A site made of greasy helices beside an open strand edge poses two chemical problems at once: a binder must cover nonpolar side chains while supplying hydrogen-bond partners to exposed backbone. Here the site belonged to the transposase IS204/IS1001/IS1096/IS1165 zinc-finger domain-containing protein of the Acinetobacter calcoaceticus/baumannii complex. All structures and binding effects described came from prediction, not laboratory tests.

Target sequence: MTDILDLSNWTVLDAKHGDELIIEAEYTRYPDACPKCNSSIYKHGTKTVAYRDAPVRGKPVVIHAILRRFRCRDCRFTFTQPTNAMHPEMRMTWRCVEHIQDYCLRDTFVNVGHYIGCDDKTIRTIANNYIECLNKAYKPDLEGWIGIDETTIDVNRTGFVGDHFS

Starting minibinder, 77 residues: GPHIRILLKGEAGKIILDQLEEAIEAAREGDKKKFKELKEQVIETVRNDPDLDDDTKEFKIKAFKIVFNVILAQANQ

The two are predicted to dock like this:
């Protein structure tokens, strides 16, 4: 059975329920060597980083990630263990980003921000980047379909490959 | 793959649904003038939607422009 977090190589340490679901977790994979010089490393402290995750049962979710820091024995470079599942620049999981991308066309930026637990400026940035990527990558020529019912319109892009993405 | 899914909510949503159905018909008939007019009507309906803030309006207008491109492409298939 998967735990409440359902992220590979993450271990849930605690979960607190309230206005938000707060998940304390640690990443179980340690680096083998220094990323700068490939020499041996040793543990050199910890830090905690907060990441937004997709809502669970209508509640915003934050992950308090306890991350191990390391130091190189040779070049003295210090760094934090690399992880998966997290956006490189935004403090959120990739599935949170994907959730935002999916919901922005169904609701306002303010409302989506409320459900995620982040401000609407962050939502706007993600949404605008996504629509611009779709607009550049979309080729409305021969391959595609559109579905309409009384509550939704669906447009699938099937055509354009190997041009502008992200 | 990536796709656009737009919720057609409330009174604005019902108006847009009708406008989109007419736009599909206009594209099939090759009525370029009516198609363009309906595109502008959808944009105006979004602009006048009292439930949306300005940033959301601009975002949805971009999305509907893509939808109209797809309608035209489908009519050419």

The binder began with its first strand paired with a target strand and its third helix lying across the target's helices. Each step mutated the incumbent, the best design so far.

## Step 1: Ile66Glu

Ile66, in the binder's third helix, rested against target Ile131, Asn135 and Tyr138. The predicted binding call for Ile66Glu was a loss. No reliable pose emerged, plausibly because burying a carboxylate in a largely nonpolar patch is costly.

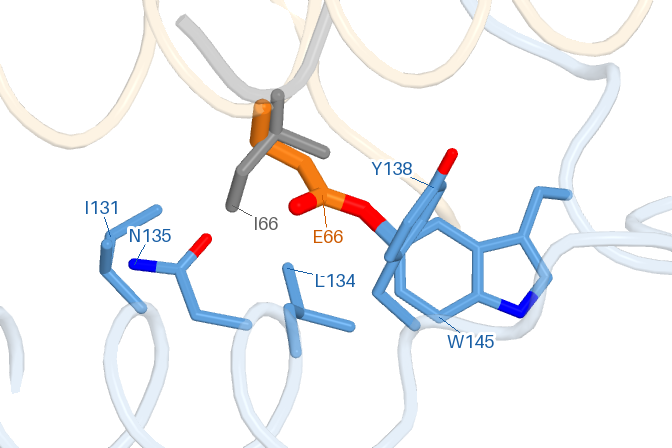
Ile66Glu near target Ile131, Asn135 and Tyr138, with the old side chain gray, the new one orange and target residues blue. These views use one predicted model apiece and draw its polar contacts as dashes; the description keeps to bonds found in a majority of the models.

## Step 2: Arg5Tyr

On the binder's strand, Arg5 formed a salt bridge with target Asp154 but lay near the like charge of target Arg106. The modelled interface after Arg5Tyr was less stable. The binder could not be placed confidently, suggesting that tyrosine fitted poorly or that the bridge outweighed the repulsion in this pose.

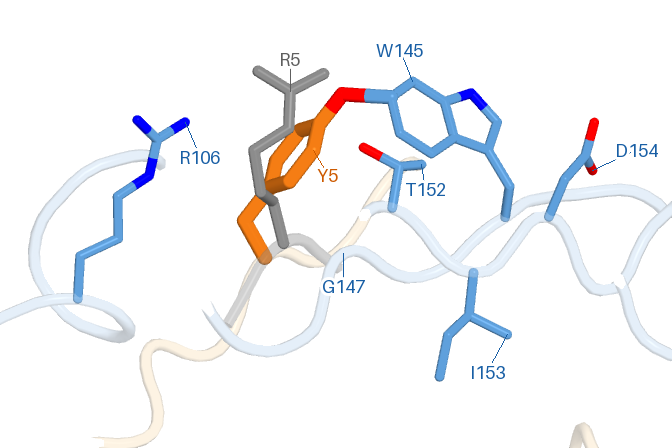
Arg5Tyr beside target Arg106 and Asp154.

## Step 3: Pro2Trp and Leu8Thr

These loop residues flanked the binder's strand: Pro2 touched target Leu134, while Leu8 contacted target Thr151 and Thr152, pairing backbones with the former. In the double mutant, predicted binding was diminished. Its placement was uncertain, and neither mutation could be blamed alone.

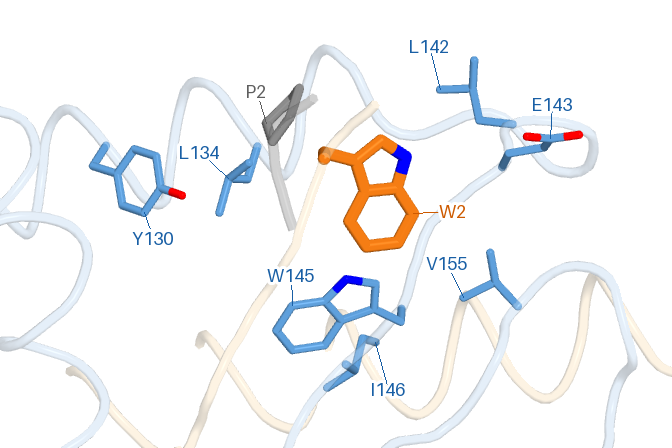
Pro2Trp with target Tyr130 and Leu134.

## Step 4: Lys60Trp

Lys60, in the binder's third helix, hydrogen-bonded to the backbone of target Leu105. The computed grip of the Lys60Trp variant tightened, making it the incumbent.

Trp60 bonded to the backbone of target Cys104 and lay against target Leu105 and Arg106. Target Leu105 also gained a backbone hydrogen bond with binder Leu7 and a contact with binder Ala63. The indole probably helped by offering both a hydrogen-bond donor and a broad nonpolar face.

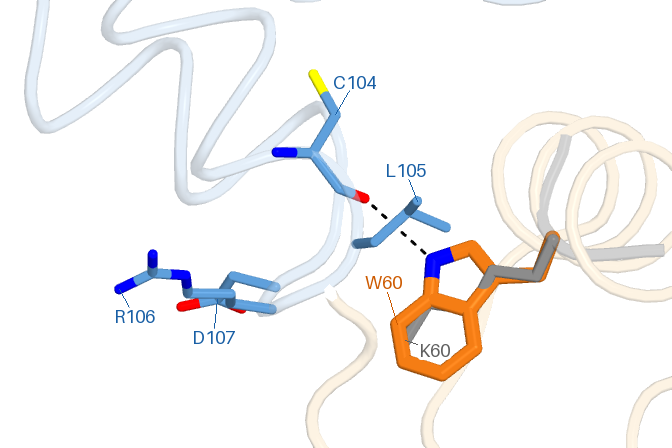
Lys60Trp with target Cys104, Leu105 and Arg106.

## Step 5: Arg5Phe, Leu7Gln and Trp60Arg

Binder Arg5 paired with target Asp154, while binder Leu7 and Trp60 both engaged target Leu105 and Arg106. What these mutations produced was weaker predicted binding. The pose shifted, and all three new residues only grazed the target. Lost packing, the lost salt bridge or a new positive charge near target Arg106 could each have contributed.

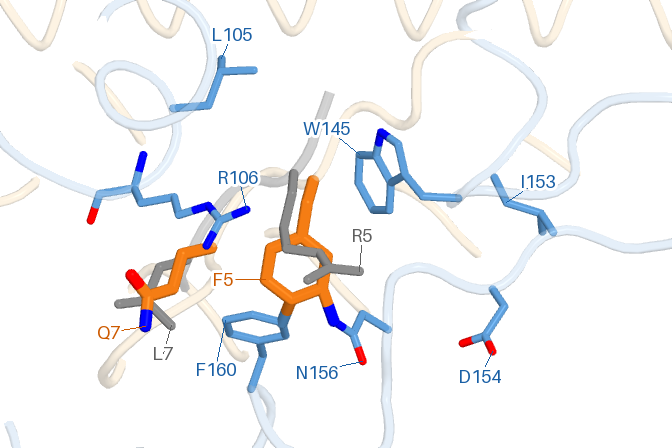
Arg5Phe and Leu7Gln with target Leu105, Arg106 and Asp154.

## Step 6: Pro2Ala, Leu52Ser and Thr56Val

In the binder's loops, Pro2 touched target Tyr130, Leu134 and Phe160, and Leu52 brushed target Thr108. Its helical Thr56 contacted that threonine and hydrogen-bonded to the backbone of target Phe109. As a result of these mutations, much predicted affinity was lost. No dependable pose remained. Valine lacks threonine's hydroxyl, which offered one possible cause among the three changes.

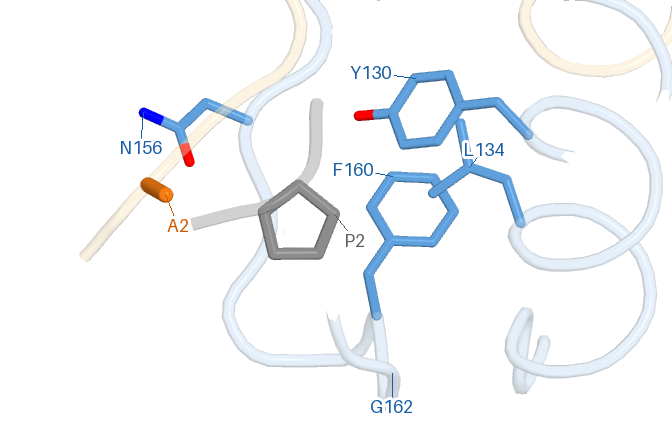
Pro2Ala, laid onto the earlier pose, with target Tyr130, Leu134 and Phe160.

## Step 7: Phe59Tyr and Val70Ile

On the binder's third helix, Phe59 occupied a hydrophobic patch of target Cys104, Leu105, Phe109, Ala127 and Ile131, while Val70 met target Tyr138, Ile146 and Val155. The predicted binding call was a gain, and both mutations joined Trp60 in the incumbent.

Each new residue kept those partners, and Ile70 also reached target Arg157. Slightly larger side chains may have filled the interface better, though their contributions were not separated.

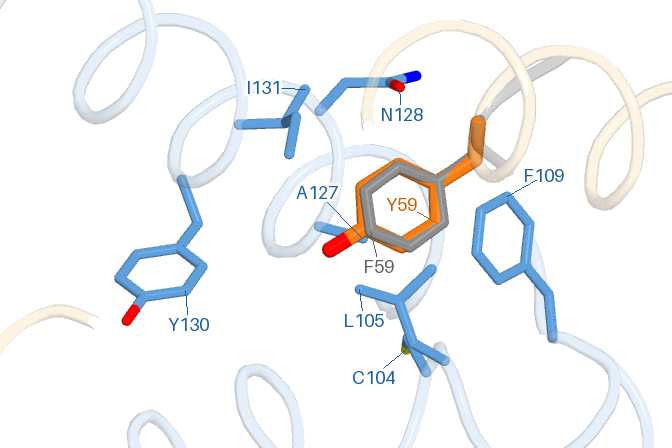
Phe59Tyr among target Cys104, Leu105, Phe109, Ala127 and Ile131.

## Step 8: Lys62Phe and Asn69Phe

On the same binder helix, Lys62 touched target Ile131, and Asn69 contacted and hydrogen-bonded to target Tyr138. The modelled interface after these mutations was less stable, so the incumbent stayed.

In a shifted pose, Phe62 took the patch that binder Tyr59 had held, and Phe69 met target Leu134, Asn135 and Leu142. These reasonable-looking contacts did not explain the loss.

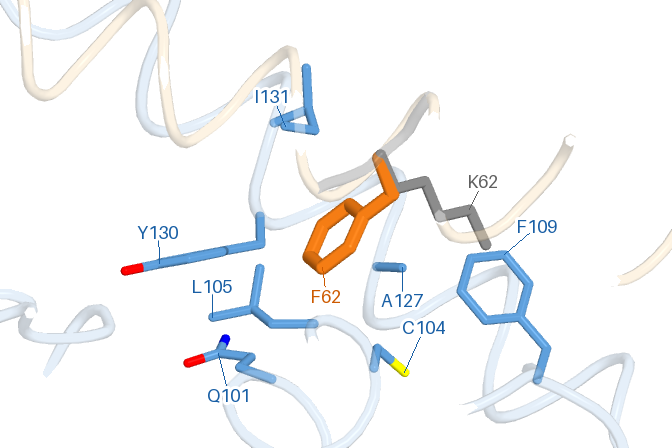
Lys62Phe, with the old binder laid onto the new pose, near target Leu105, Phe109 and Ile131.

## Step 9: Leu7Lys and Asn69Phe

Binder Leu7 paired backbones with target Leu105 and touched target Arg106 and Thr151; binder Asn69 still met target Tyr138. In this mutant, predicted binding was greatly diminished. No trustworthy pose was found. Lysine may have been repelled by target Arg106, but its effect was not isolated.

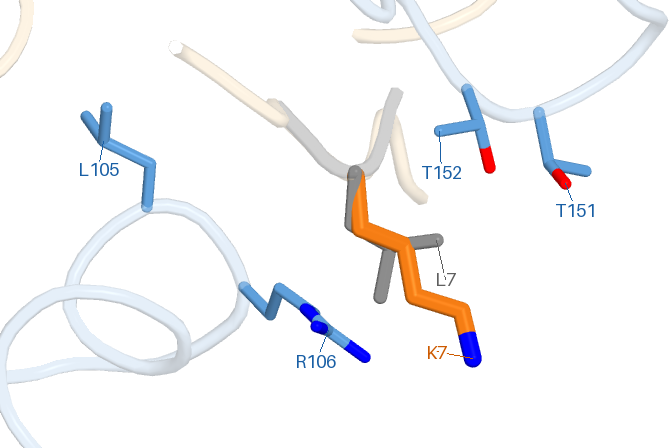
Leu7Lys near target Leu105, Arg106 and Thr151.

## Step 10: Ile6Leu, Leu7Phe and Tyr59Lys

Binder Ile6 and Leu7 made backbone hydrogen bonds to target Ile153 and Leu105 respectively, and binder Tyr59 filled the hydrophobic patch. The computed grip of this variant loosened sharply.

The binder docked differently, with Leu6 bonding to target Ile146, Phe7 to target Asn135, and Lys59 scarcely reaching the target. Replacing the patch's aromatic ring with a charge was a likely contributor.

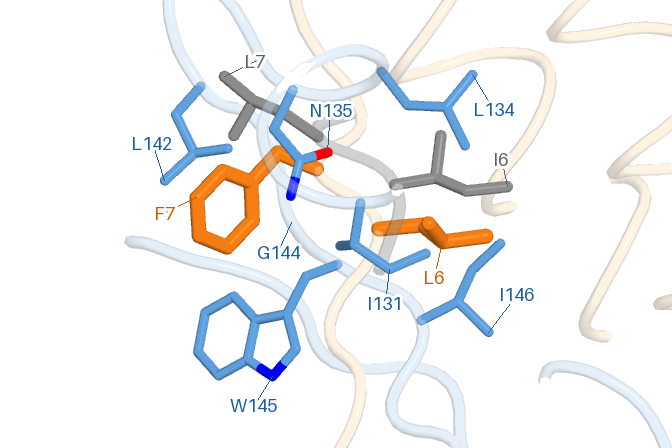
Ile6Leu and Leu7Phe, with the old binder laid onto the new pose, near target Asn135, Trp145 and Ile146.

## Step 11: Trp60Lys, Lys62Phe and Asn69Phe

Binder Trp60 engaged target Cys104, Leu105 and Arg106, while binder Lys62 and Asn69 touched target Ile131 and Tyr138 respectively. What the three mutations produced was tighter predicted binding, and all were carried forward.

The pose shifted. Phe62 settled into the hydrophobic patch, Phe69 lay against target Leu134, Asn135, Pro140 and Leu142, and Lys60 made no lasting contact. This variant differed from that of step 8 only at position 60. Tryptophan, useful earlier, therefore seemed to hinder the arrangement adopted with the two phenylalanines: a residue's worth depended on its neighbours.

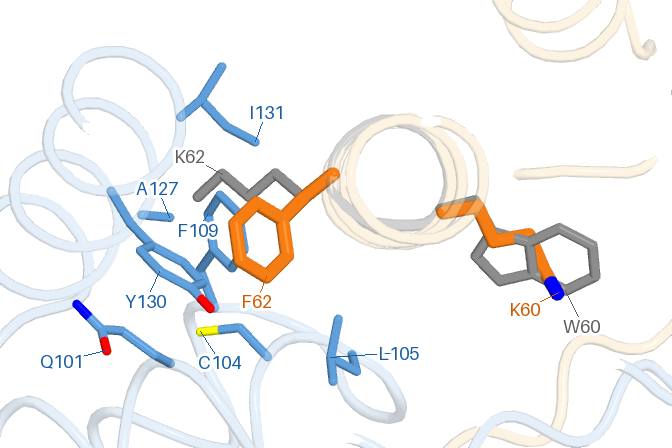
Lys62Phe and Trp60Lys, with the old binder laid onto the new pose, near target Cys104, Leu105, Phe109 and Tyr130.

## Step 12: Phe62Lys

Binder Phe62 contacted target Cys104, Leu105, Phe109, Ala127, Tyr130 and Ile131. As a result of Phe62Lys, much predicted affinity was lost. The complex no longer had a convincing pose. This single reversal implied that the ring had become an anchor, although lysine had been acceptable while binder residue 59 filled the patch.

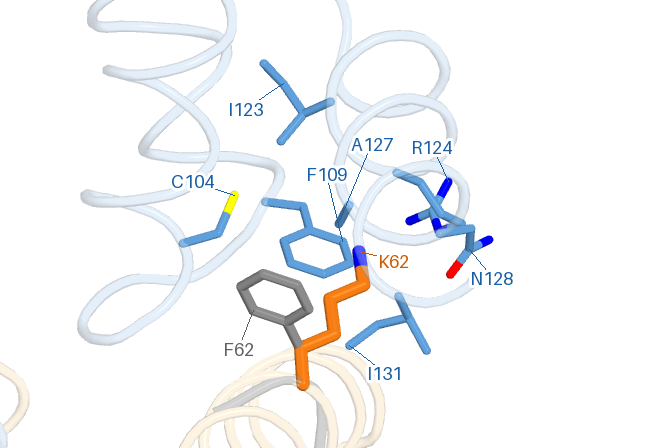
Phe62Lys, laid onto the earlier pose, with target Cys104, Phe109, Ala127 and Ile131.

## Step 13: His3Phe and Ile70Thr

His3, on the binder's strand, skimmed target Arg106, Val155 and Asn156; binder Ile70 nestled against target Leu142, Gly144, Ile146 and Val155. The predicted binding call was a large loss.

Phe3 reached target Leu105 in a shifted pose, Thr70 had no consistent partner, and binder Ile4 lost its backbone bond to target Val155. A smaller, polar residue probably suited the greasy site poorly, though Phe3 may also have displaced the strand.

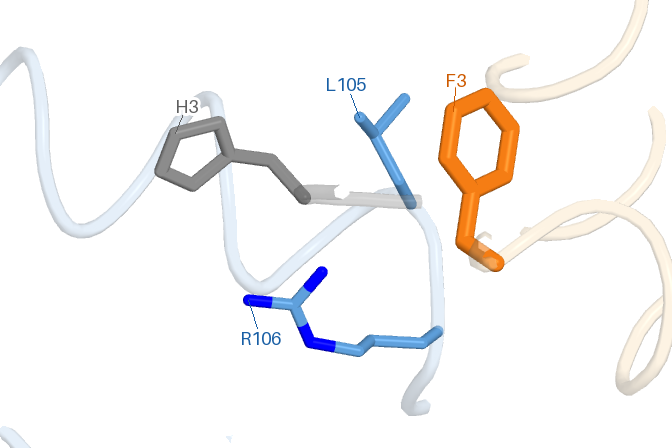
His3Phe, with the old binder laid onto the new pose, beside target Leu105 and Arg106.

## Step 14: Arg5Met and Leu7His

Binder Arg5 retained its salt bridge with target Asp154, whereas binder Leu7 now only brushed target Thr151. The modelled interface after these mutations was about as stable as before, and the incumbent stayed.

Met5 touched target Gly147, and His7 target Asp149. The binder's strand changed partners, pairing with target Trp145 and Gly147 instead of Thr151, Ile153 and Val155. The new backbone bonds may have offset the lost interactions.

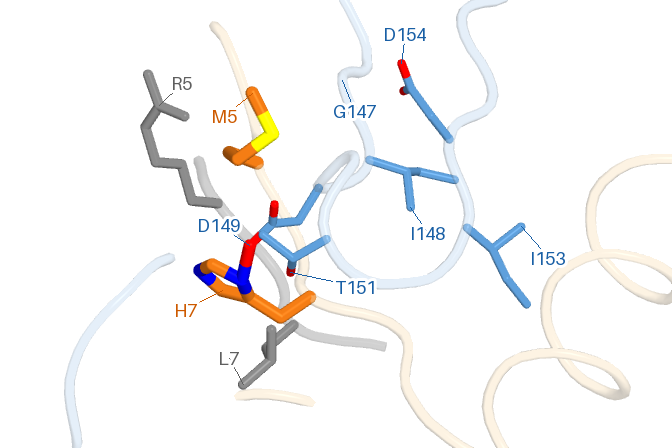
Arg5Met and Leu7His with target Gly147, Asp149 and Asp154.

## Step 15: Ile6Val, Glu58Phe and Gln74Glu

Binder Ile6 paired with target Ile153. On the binder's third helix, Glu58 touched target Phe109 and formed a salt bridge with target Arg124, while Gln74 bonded to the backbone of target Gly144. The variant's computed grip loosened greatly.

No pose was credible. Phenylalanine cannot form a salt bridge, glutamate lacks glutamine's donor group and valine offers less surface than isoleucine, so any of them could have mattered.

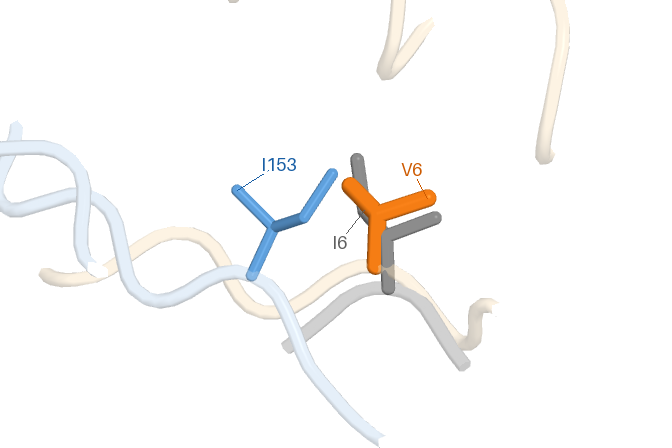
Ile6Val, laid onto the earlier pose, beside target Ile153.

## Step 16: Leu7Val and Asp55Asn

Binder Leu7 lightly touched target Thr151, and Asp55, early in the binder's third helix, rested on target Thr108. In this mutant, predicted binding was essentially preserved, and neither mutation was kept. Val7 grazed target Thr151 and Thr152, and Asn55 still met target Thr108, suggesting that neither leucine's bulk nor aspartate's charge was needed.

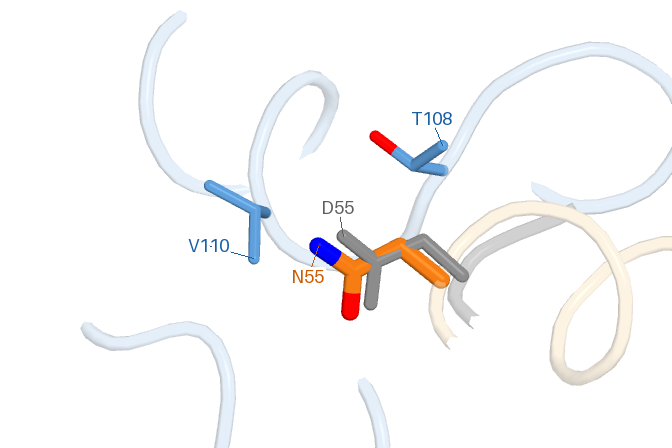
Asp55Asn near target Thr108 and Val110.

## Step 17: Asp55His

Binder Asp55, still against target Thr108, was next mutated alone. As a result of Asp55His, predicted affinity was neither appreciably gained nor lost, and the incumbent stood. His55 touched target Val110 as well as Thr108, consistent with a tolerant position at the rim.

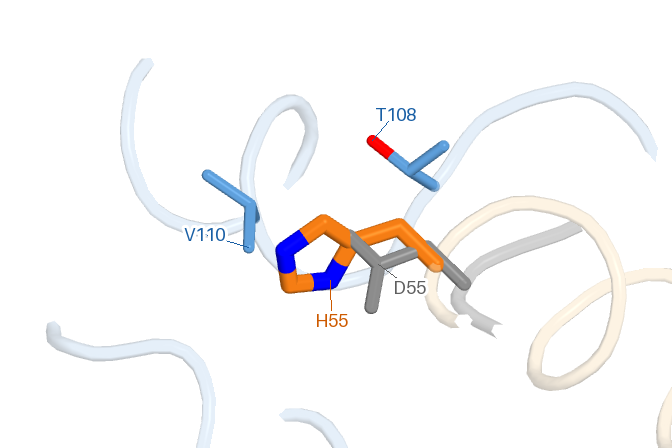
Asp55His near target Thr108 and Val110.

## What the target asked of a binder

The best design came from step 11 and was predicted to bind far better than the start. It carried Phe59Tyr, Lys62Phe, Asn69Phe and Val70Ile, with position 60 back to lysine.

Final sequence: GPHIRILLKGEAGKIILDQLEEAIEAAREGDKKKFKELKEQVIETVRNDPDLDDDTKEYKIFAFKIVFFIILAQANQ

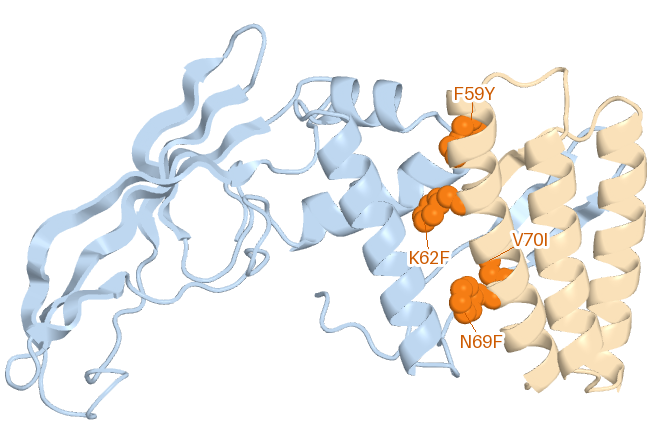
The whole final complex, with the target pale blue, the binder pale orange and side chains that differ from the start as orange spheres.

The predictions favored a nonpolar face on the binder's third helix, most clearly an aromatic ring in the patch around target Leu105, Phe109 and Ile131. Binder Phe62 finally supplied it, with Tyr59 alongside and Ile66, Phe69 and Ile70 extending the face. With both phenylalanines present, lysine was preferred to tryptophan at position 60.

The favored design also paired the backbones of binder Ile4, Ile6 and Leu8 with target Val155, Ile153 and Thr151. Binder Arg5, Glu58 and Gln74 added polar links to target Asp154, Arg124 and Gly144, though none was shown to be indispensable. Binder positions 7 and 55 tolerated the changes tried in the final design.

The predictions disfavored charged replacements for binder Phe62 or Ile66 and an aromatic residue at position 5. Less certainly, because the mutations came in groups, they also argued against lysine at 59 and threonine at 70.